# Side-chain swaps in a minibinder against Prp

The target was the bacterial ribosomal processing cysteine protease Prp.

Target sequence: MIRAEFYEKKGNLTGFKFSGHSGYAEAGEDVACAAVSSAVQLAVNILEELGCESEVSIGDNIIECICKNDGDISNRLLYVLKQHLEAILEEFPNTIKIIISEV

Starting minibinder sequence: SSDAEILRETRQRVEGMLRTAKENGLGQLEDDVRFLRNALEALERLGASPRAILRLAERYQRVFDAEVAAQ

Predicted complex (target, then binder):
């Protein structure tokens, strides 16, 4: 199961941490993982083009992004990303756990 | 004049990419273009510069075209 954790501060999304684990147990988990990875890369590219100061960390089956100068643009983009993951989850049930964490 | 034309061009690019991905059965690429469309529409509603929105679509289209050609 893909763990998709979004960071929230005072009602605004400020970053995320997505992680998988070895072995895909759910049907469609490999497709969902590829879709999430593509969407994340696209979201990071958009943040960079718009001048959002973001820190991106990549590890074994983990990607983390923290927006340093968060605002309306980064909040809304991250919300669109979350909605996109929700659409993937509707198509591939039980593949993604979406979590919001206060930071 | 210029802003409306820029946003119209952006929409045409994105819808063209969607059509191409659908016609070629490239489901993963189609999903990526749908995410892009939603993101650019949200940025437009927040008042992001039409030129920045078009630049994003143009930058992505170069990646998209390369992916299609690799099929």
């Amino acid at each position: 199961m893909i763990r998709a954790e979004f960071y929230e501060k005072k009602g605004n999304l400020t970053g995320f941490k997505f992680s998988g684990h070895s072995g895909y147990a759910e049907a469609g988990e490999d497709v969902a993982c590829a879709a999430v990875s593509s969407a994340v890369q696209l979201a990071v590219n958009i943040l960079e083009e718009l001048g959002c100061e973001s820190e991106v960390s990549i590890g074994d089956n983990i990607i983390e992004c923290i927006c340093k100068n968060d605002g309306d643009i980064s909040n809304r983009l991250l919300y669109v990303l979350k909605q996109h993951l929700e659409a993937i989850l509707e198509e591939f049930p039980n593949t993604i756990k979406i979590i919001i964490s206060e930071v | 004049s210029s802003d409306a034309e820029i946003l119209r061009e952006t929409r045409q690019r994105v819808e063209g990419m969607l059509r191409t991905a659908k016609e070629n059965g490239l489901g993963q690429l189609e999903d990526d273009v749908r995410f892009l469309r939603n993101a650019l529409e949200a940025l437009e509603r927040l008042g992001a510069s039409p030129r920045a929105i078009l630049r994003l679509a143009e930058r992505y289209q170069r990646v998209f075209d390369a992916e299609v050609a690799a099929q």

All structures and effects on binding described here were predicted by computation, and none was measured in a laboratory.

## The nonpolar face of binder helices 2 and 3

The first mutant carried Leu43Met, in helix 2 of the binder, where the leucine rested against the target's Leu50. It was predicted to bind far worse than the starting design, which remained the current lead. The mutant could not be placed on Prp with confidence, so there were no new contacts to read. Methionine is also hydrophobic, but longer and more flexible, which suggested that the compact, branched shape of leucine mattered here.

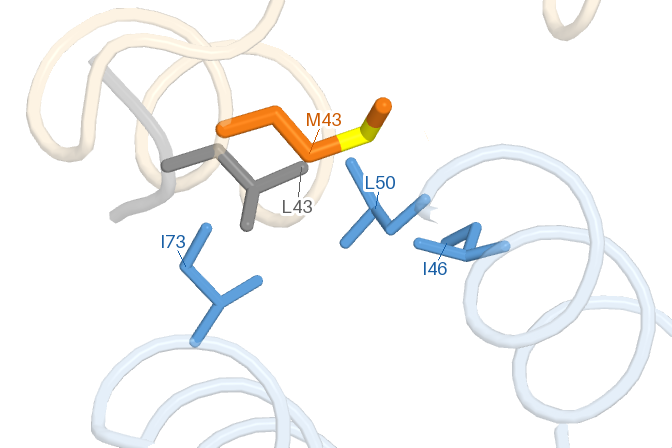
Leu43Met with target residues Ile46, Leu50 and Ile73, showing the old side chain in gray, the new one in orange and the target's residues in blue. Each close-up shows one of several predicted models, with close polar atoms joined by dashes; some don't hold up in repeat predictions, and the text doesn't count them.

Phe35Tyr added a hydroxyl to a helix 2 ring that sat among the target's Ala39, Leu42, Ala43, Val80, Leu81 and His84. Predicted binding became much worse, and the swap was dropped. No reliable complex emerged. In such a largely nonpolar pocket, the hydroxyl may have lacked either room or a hydrogen-bond partner to make up for the water it would shed on burial.

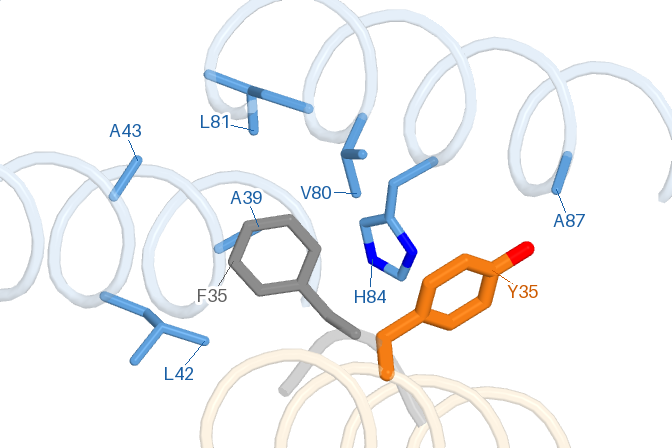
Phe35Tyr among target residues Ala39, Leu42, Ala43, Val80, Leu81, His84 and Ala87.

In binder helix 3, Leu56Lys replaced a leucine that lay against Ile46, Glu49 and Leu50 of the target. This mutant was predicted to bind far worse than the current lead, so Leu56 stayed. Its position on Prp was uncertain. Although lysine could in principle pair with the target's Glu49, the cost of bringing a charge up to the two hydrophobic residues probably outweighed any attraction.

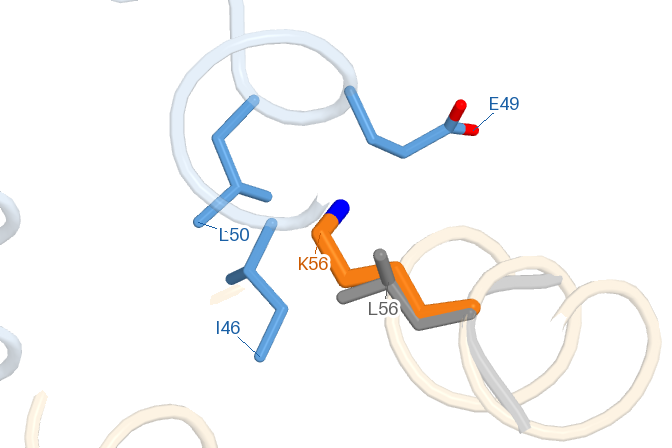
Leu56Lys laid onto the earlier design's pose, with target residues Ile46, Glu49 and Leu50.

## Along helix 2

Gln28Asp put a shorter, acidic side chain where the binder's glutamine touched the target's Ala35. The mutant was predicted to bind worse and was set aside. Asp28 only grazed the target's Val31, and the binder's Phe35 lost its contact with target Ala43. Aspartate may have been too short to reproduce the packing of glutamine, with a small effect on how the rest of the helix sat.

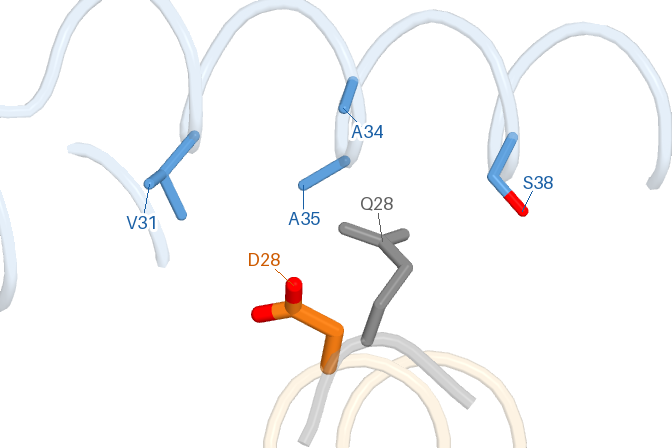
Gln28Asp near target residues Val31, Ala34, Ala35 and Ser38.

Leu36Asp changed the binder residue next to Phe35, a leucine that met the target's Leu42. Binding was predicted to be far worse, and the starting design remained the current lead. The prediction offered no trustworthy arrangement of the two chains. A carboxylate is costly to strip of water, so the swap probably both removed a hydrophobic contact and penalized covering that part of Prp.

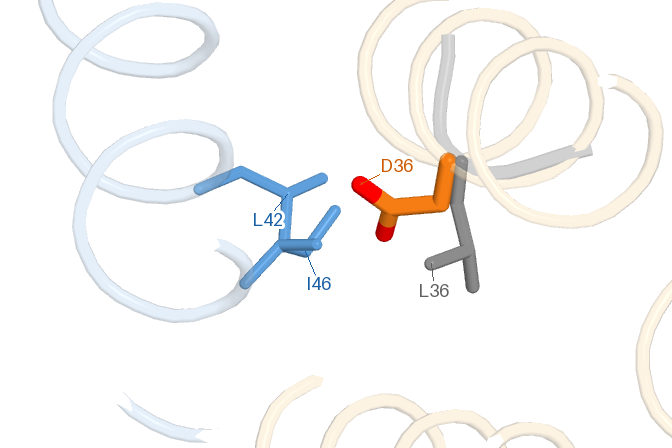
Leu36Asp superimposed on the earlier design's pose, with target residues Leu42 and Ile46.

Farther along helix 2, Arg45Glu reversed the charge of a binder arginine that lay close to the target's Arg76. The mutant was predicted to bind better and became the current lead. Glu45 formed a salt bridge with that same target arginine. The likely explanation was electrostatic, since two neighboring positive charges had given way to an attracting pair.

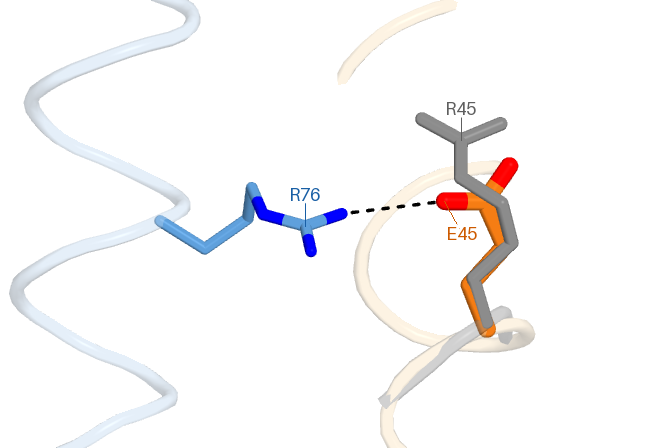
Arg45Glu beside the target's Arg76.

With Glu45 in place, Leu46Gln made the adjacent binder position polar. The leucine had touched the target's Asp72, Ile73 and Arg76. Predicted binding was about the same, and the swap was not kept. Gln46 reached the same target residues, although the binder's Glu45 lost its salt bridge and its Leu56 lost contact with target Leu50. That the bridge could go at no evident cost suggested that Arg45Glu had helped largely by removing repulsion.

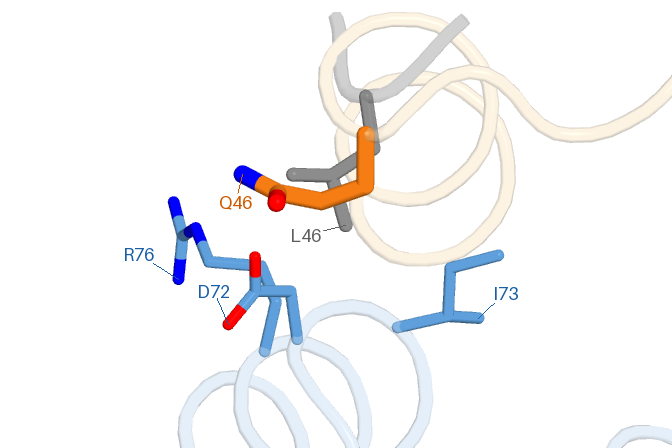
Leu46Gln with target residues Asp72, Ile73 and Arg76.

## The pocket around binder position 35

Phe35Val exchanged the binder's aromatic ring, lodged between the target helix bearing Ala39, Leu42 and Ala43 and the one bearing Val80, Leu81 and His84, for a small branched group. The mutant was predicted to bind far worse than the current lead and was discarded. It had no dependable placement on the target. Valine preserved the nonpolar character but was probably too short to span the pocket.

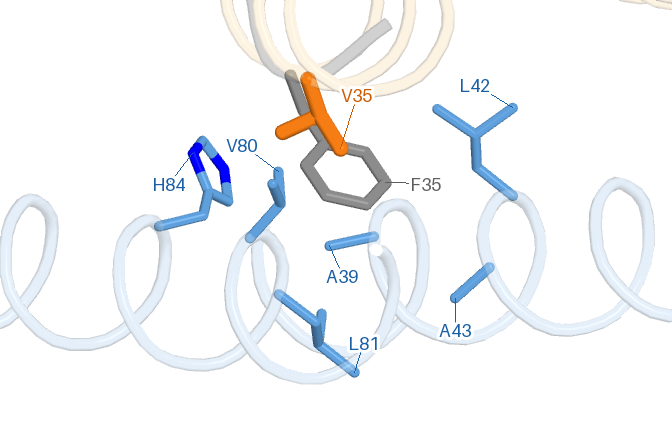
Phe35Val among target residues Ala39, Leu42, Ala43, Val80, Leu81 and His84.

Phe35Gln offered the same pocket a flexible side chain ending in an amide. Here too the prediction was for much worse binding, so the phenylalanine stayed. The complex was too uncertain for glutamine contacts to be assigned. Glutamine reaches farther than valine, but its amide needs hydrogen bonds that the mostly hydrocarbon lining was unlikely to supply.

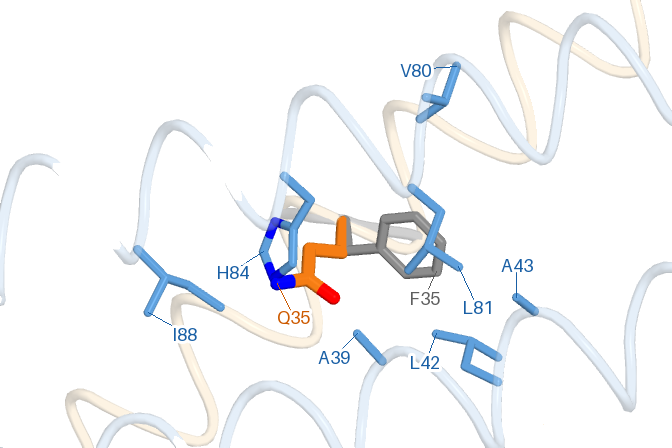
Phe35Gln laid onto the earlier design's pose, with target residues including Leu42, Val80, His84 and Ile88.

In Phe35Ser, a small hydroxyl-bearing residue took the place of the ring that bridged those target helices. Far worse binding was predicted, leaving the current lead unchanged. No convincing bound arrangement was found. Serine plausibly combined two drawbacks, leaving most of the pocket empty while placing a polar group at its entrance.

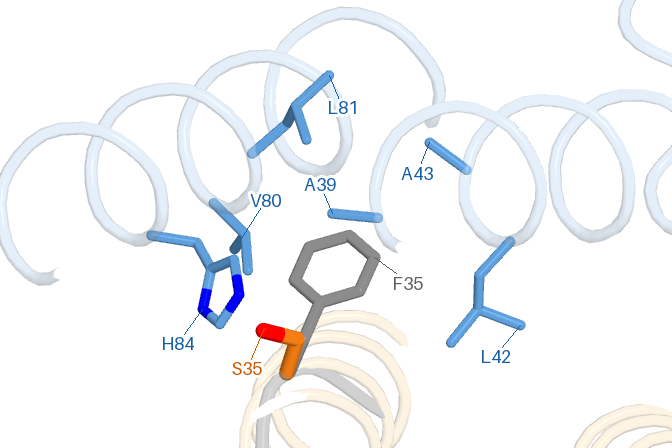
Phe35Ser superimposed on the earlier design's pose, with target residues including Ala39, Leu42, Val80 and His84.

Phe35Ile presented a sizable aliphatic side chain to the target residues that had surrounded the ring. This mutant was also predicted to bind far worse and was not carried forward. Its docking could not be resolved with confidence. Because isoleucine is strongly hydrophobic, the result argued that hydrophobicity alone was insufficient, and that a side chain branching near the backbone could not imitate a long, flat ring.

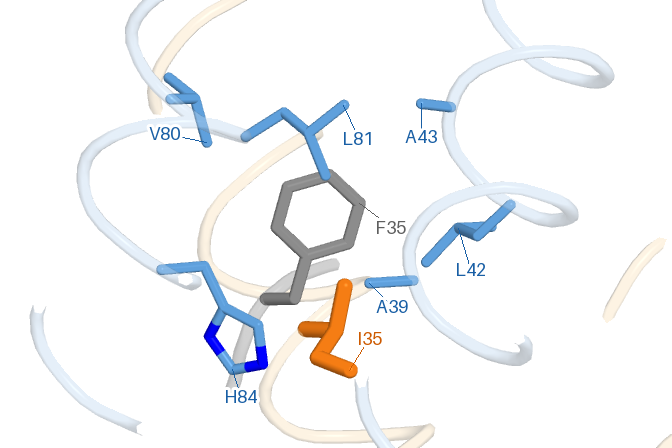
Phe35Ile among target residues Ala39, Leu42, Ala43, Val80, Leu81 and His84.

Phe35Ala trimmed the binder's pocket-filling side chain to a methyl group. Predicted binding was again much worse, and the current lead kept Phe35. There was no reliable interface to inspect. Alanine favors helices and adds no polar group, so the simplest reading was that the ring's packing had been lost. Together with the tyrosine result, these swaps pointed to a pocket selective for size, shape and nonpolar character.

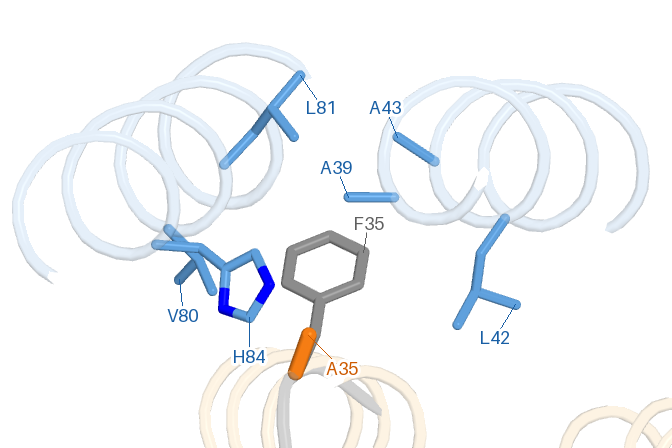
Phe35Ala laid onto the earlier design's pose, with target residues including Ala39, Leu42, Leu81 and His84.

## Helix 3 opposite the target's Glu49

Arg59Glu reversed a charge in binder helix 3, where the arginine formed a salt bridge with the target's Glu49. The mutant was predicted to bind better, making Arg45Glu/Arg59Glu the current lead. Yet Glu59 now sat near the like charge of target Glu49, so the contacts did not explain the gain. A salt bridge in a model was evidently no guarantee that a residue was the best choice for its position.

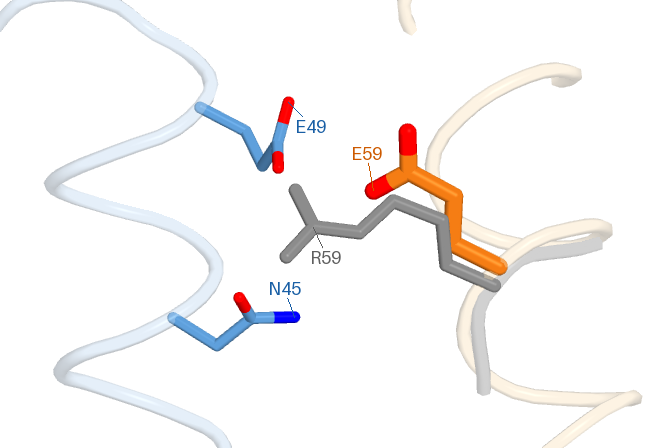
Arg59Glu near target residues Asn45 and Glu49.

## Helix 2 on either side of the pocket

Gln28Phe introduced an aromatic ring where the binder's glutamine lay against target Ala35. Compared with the current lead, it was predicted to bind worse, and Gln28 was retained. Phe28 found no consistent partner on Prp, although the binder's Asp32 gained a hydrogen bond to target Ser38. Since both aspartate and phenylalanine had given up the original contact, the length and flexibility of glutamine seemed to suit this spot.

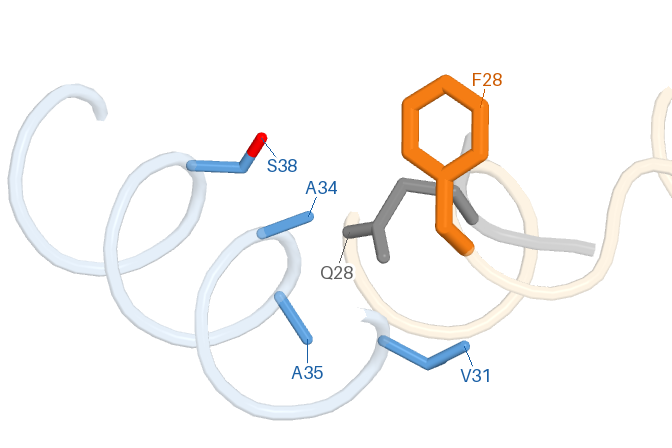
Gln28Phe near target residues Val31, Ala34, Ala35 and Ser38.

Ala42Trp enlarged a helix 2 residue whose methyl group touched the target's Arg76. The prediction was for far worse binding, and the swap was rejected. The binder no longer had a well-defined position on Prp. A small residue can let helices approach closely, and the bulky indole probably did not fit in the available gap. With only tryptophan tried, the size limit remained unknown.

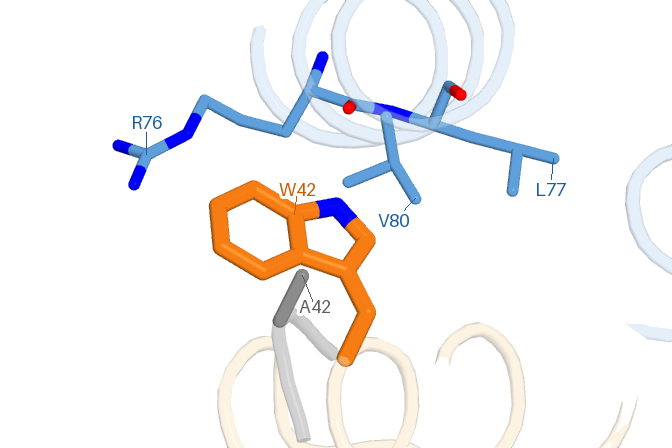
Ala42Trp with target residues Arg76, Leu77 and Val80.

One helical turn before the binder's Phe35, Asp31Arg replaced an aspartate that only brushed the target's His84. This mutant was predicted to bind better, and the swap joined the two earlier ones in the current lead. Arg31 formed a salt bridge with target Glu91 and leaned against target Phe92, while the binder's Leu43 gained contact with target Leu77. Arginine likely suited the site by supplying both a complementary charge and the length to reach an aromatic surface.

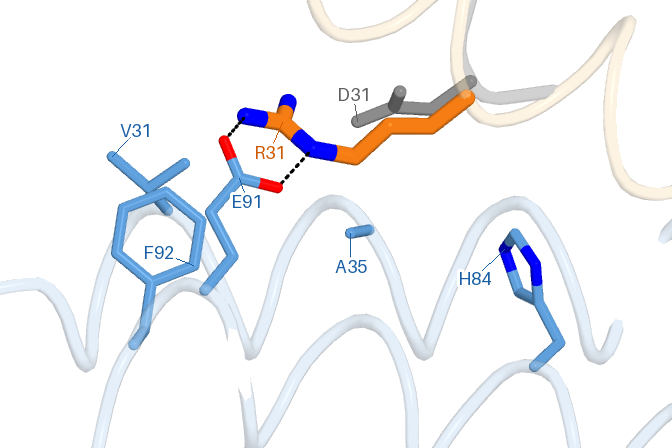
Asp31Arg with target residues Val31, Ala35, His84, Glu91 and Phe92.

Arg31Glu then put a glutamate in place of the binder arginine that engaged the target's Glu91 and Phe92. It was predicted to bind far worse than the current lead, so Arg31 stayed. Glu31 faced the like charge of target Glu91 and no longer packed against Phe92. The binder's Leu43 and Leu56 also lost their contacts with target Leu77 and Leu50, respectively. Both acidic residues had now fared worse than arginine, supporting a preference for positive charge here.

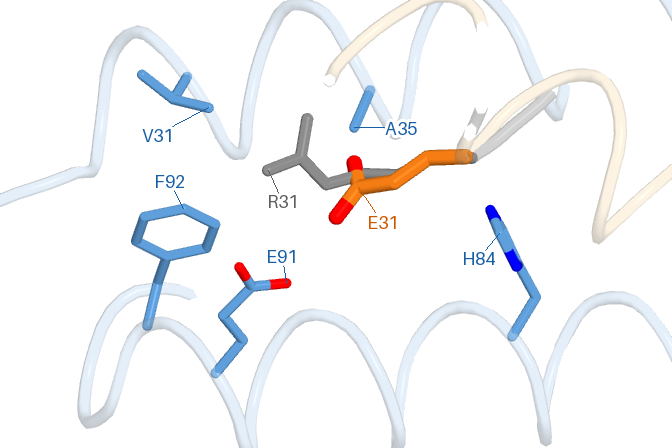
Arg31Glu with target residues Val31, Ala35, His84, Glu91 and Phe92.

## Helix 2 opposite the target's Asp72 and Ile73

Leu46Ala shortened the binder leucine that lay across the target's Asp72, Ile73 and Arg76. Predicted binding was essentially unchanged, and the current lead stood. Ala46 still touched target Asp72 and Ile73 but no longer reached Arg76. Contacts from binder Ala42 to target Arg76 and from binder Leu43 to target Leu77 also disappeared. The extra bulk of leucine apparently contributed little on this partly charged surface.

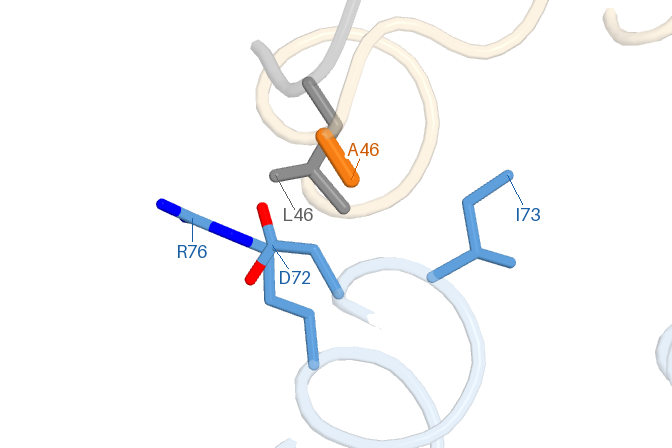
Leu46Ala beside target residues Asp72, Ile73 and Arg76.

Leu46Met set an unbranched, flexible side chain where leucine met that same target patch. The mutant was predicted to bind about as well as the current lead and was not adopted. Met46 kept the contacts with target Asp72, Ile73 and Arg76, while binder Leu43 again parted from target Leu77. That contact thus seemed dispensable, hinting that the gain from Asp31Arg had come mainly from the arginine's own interactions.

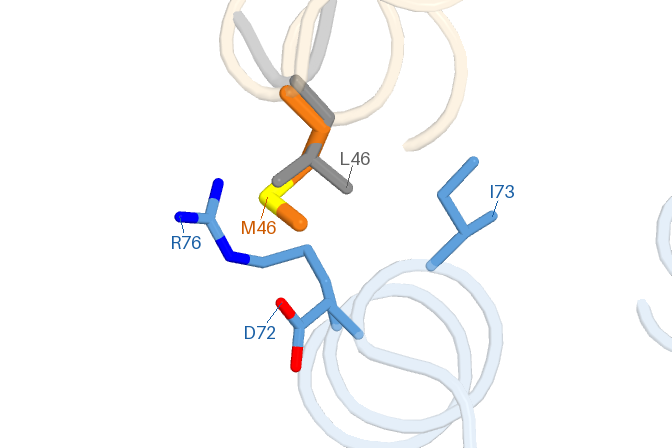
Leu46Met beside target residues Asp72, Ile73 and Arg76.

## The whole interface

The best design in the series carried Asp31Arg/Arg45Glu/Arg59Glu. It was predicted to bind far better than the starting design, and its interface was modelled with confidence.

Final minibinder sequence: SSDAEILRETRQRVEGMLRTAKENGLGQLERDVRFLRNALEALEELGASPRAILRLAEEYQRVFDAEVAAQ

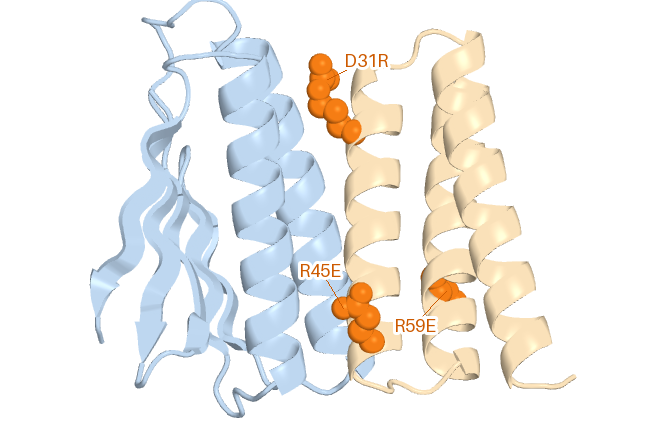
The whole final complex, with the target in pale blue, the binder in pale orange and the side chains from Asp31Arg/Arg45Glu/Arg59Glu as orange spheres.

The predictions favored a closely fitted hydrophobic center on binder helices 2 and 3. Position 35 called for phenylalanine, and every replacement tried, whether smaller, more polar or larger by just a hydroxyl, fared far worse. Leucines were favored at binder positions 36, 43 and 56, against the target's Leu42, Ile46 and Leu50, although each was compared with only one alternative. The binder's Tyr60 also touched target Leu42 but was never varied. Alanine was preferred to tryptophan at binder position 42, and glutamine to aspartate or phenylalanine at 28, whereas position 46 accepted leucine, glutamine, alanine and methionine about equally.

Around that center, the predicted gains came from charge reversals: arginine at binder position 31 facing the target's Glu91 and Phe92, glutamate at 45 facing the target's Arg76, and glutamate at 59, for reasons the contacts did not reveal. The predictions argued against putting charges into the hydrophobic center, altering the shape of binder Phe35 or Leu43, crowding position 42, or giving positions 31 and 45 the same charge as their target neighbors.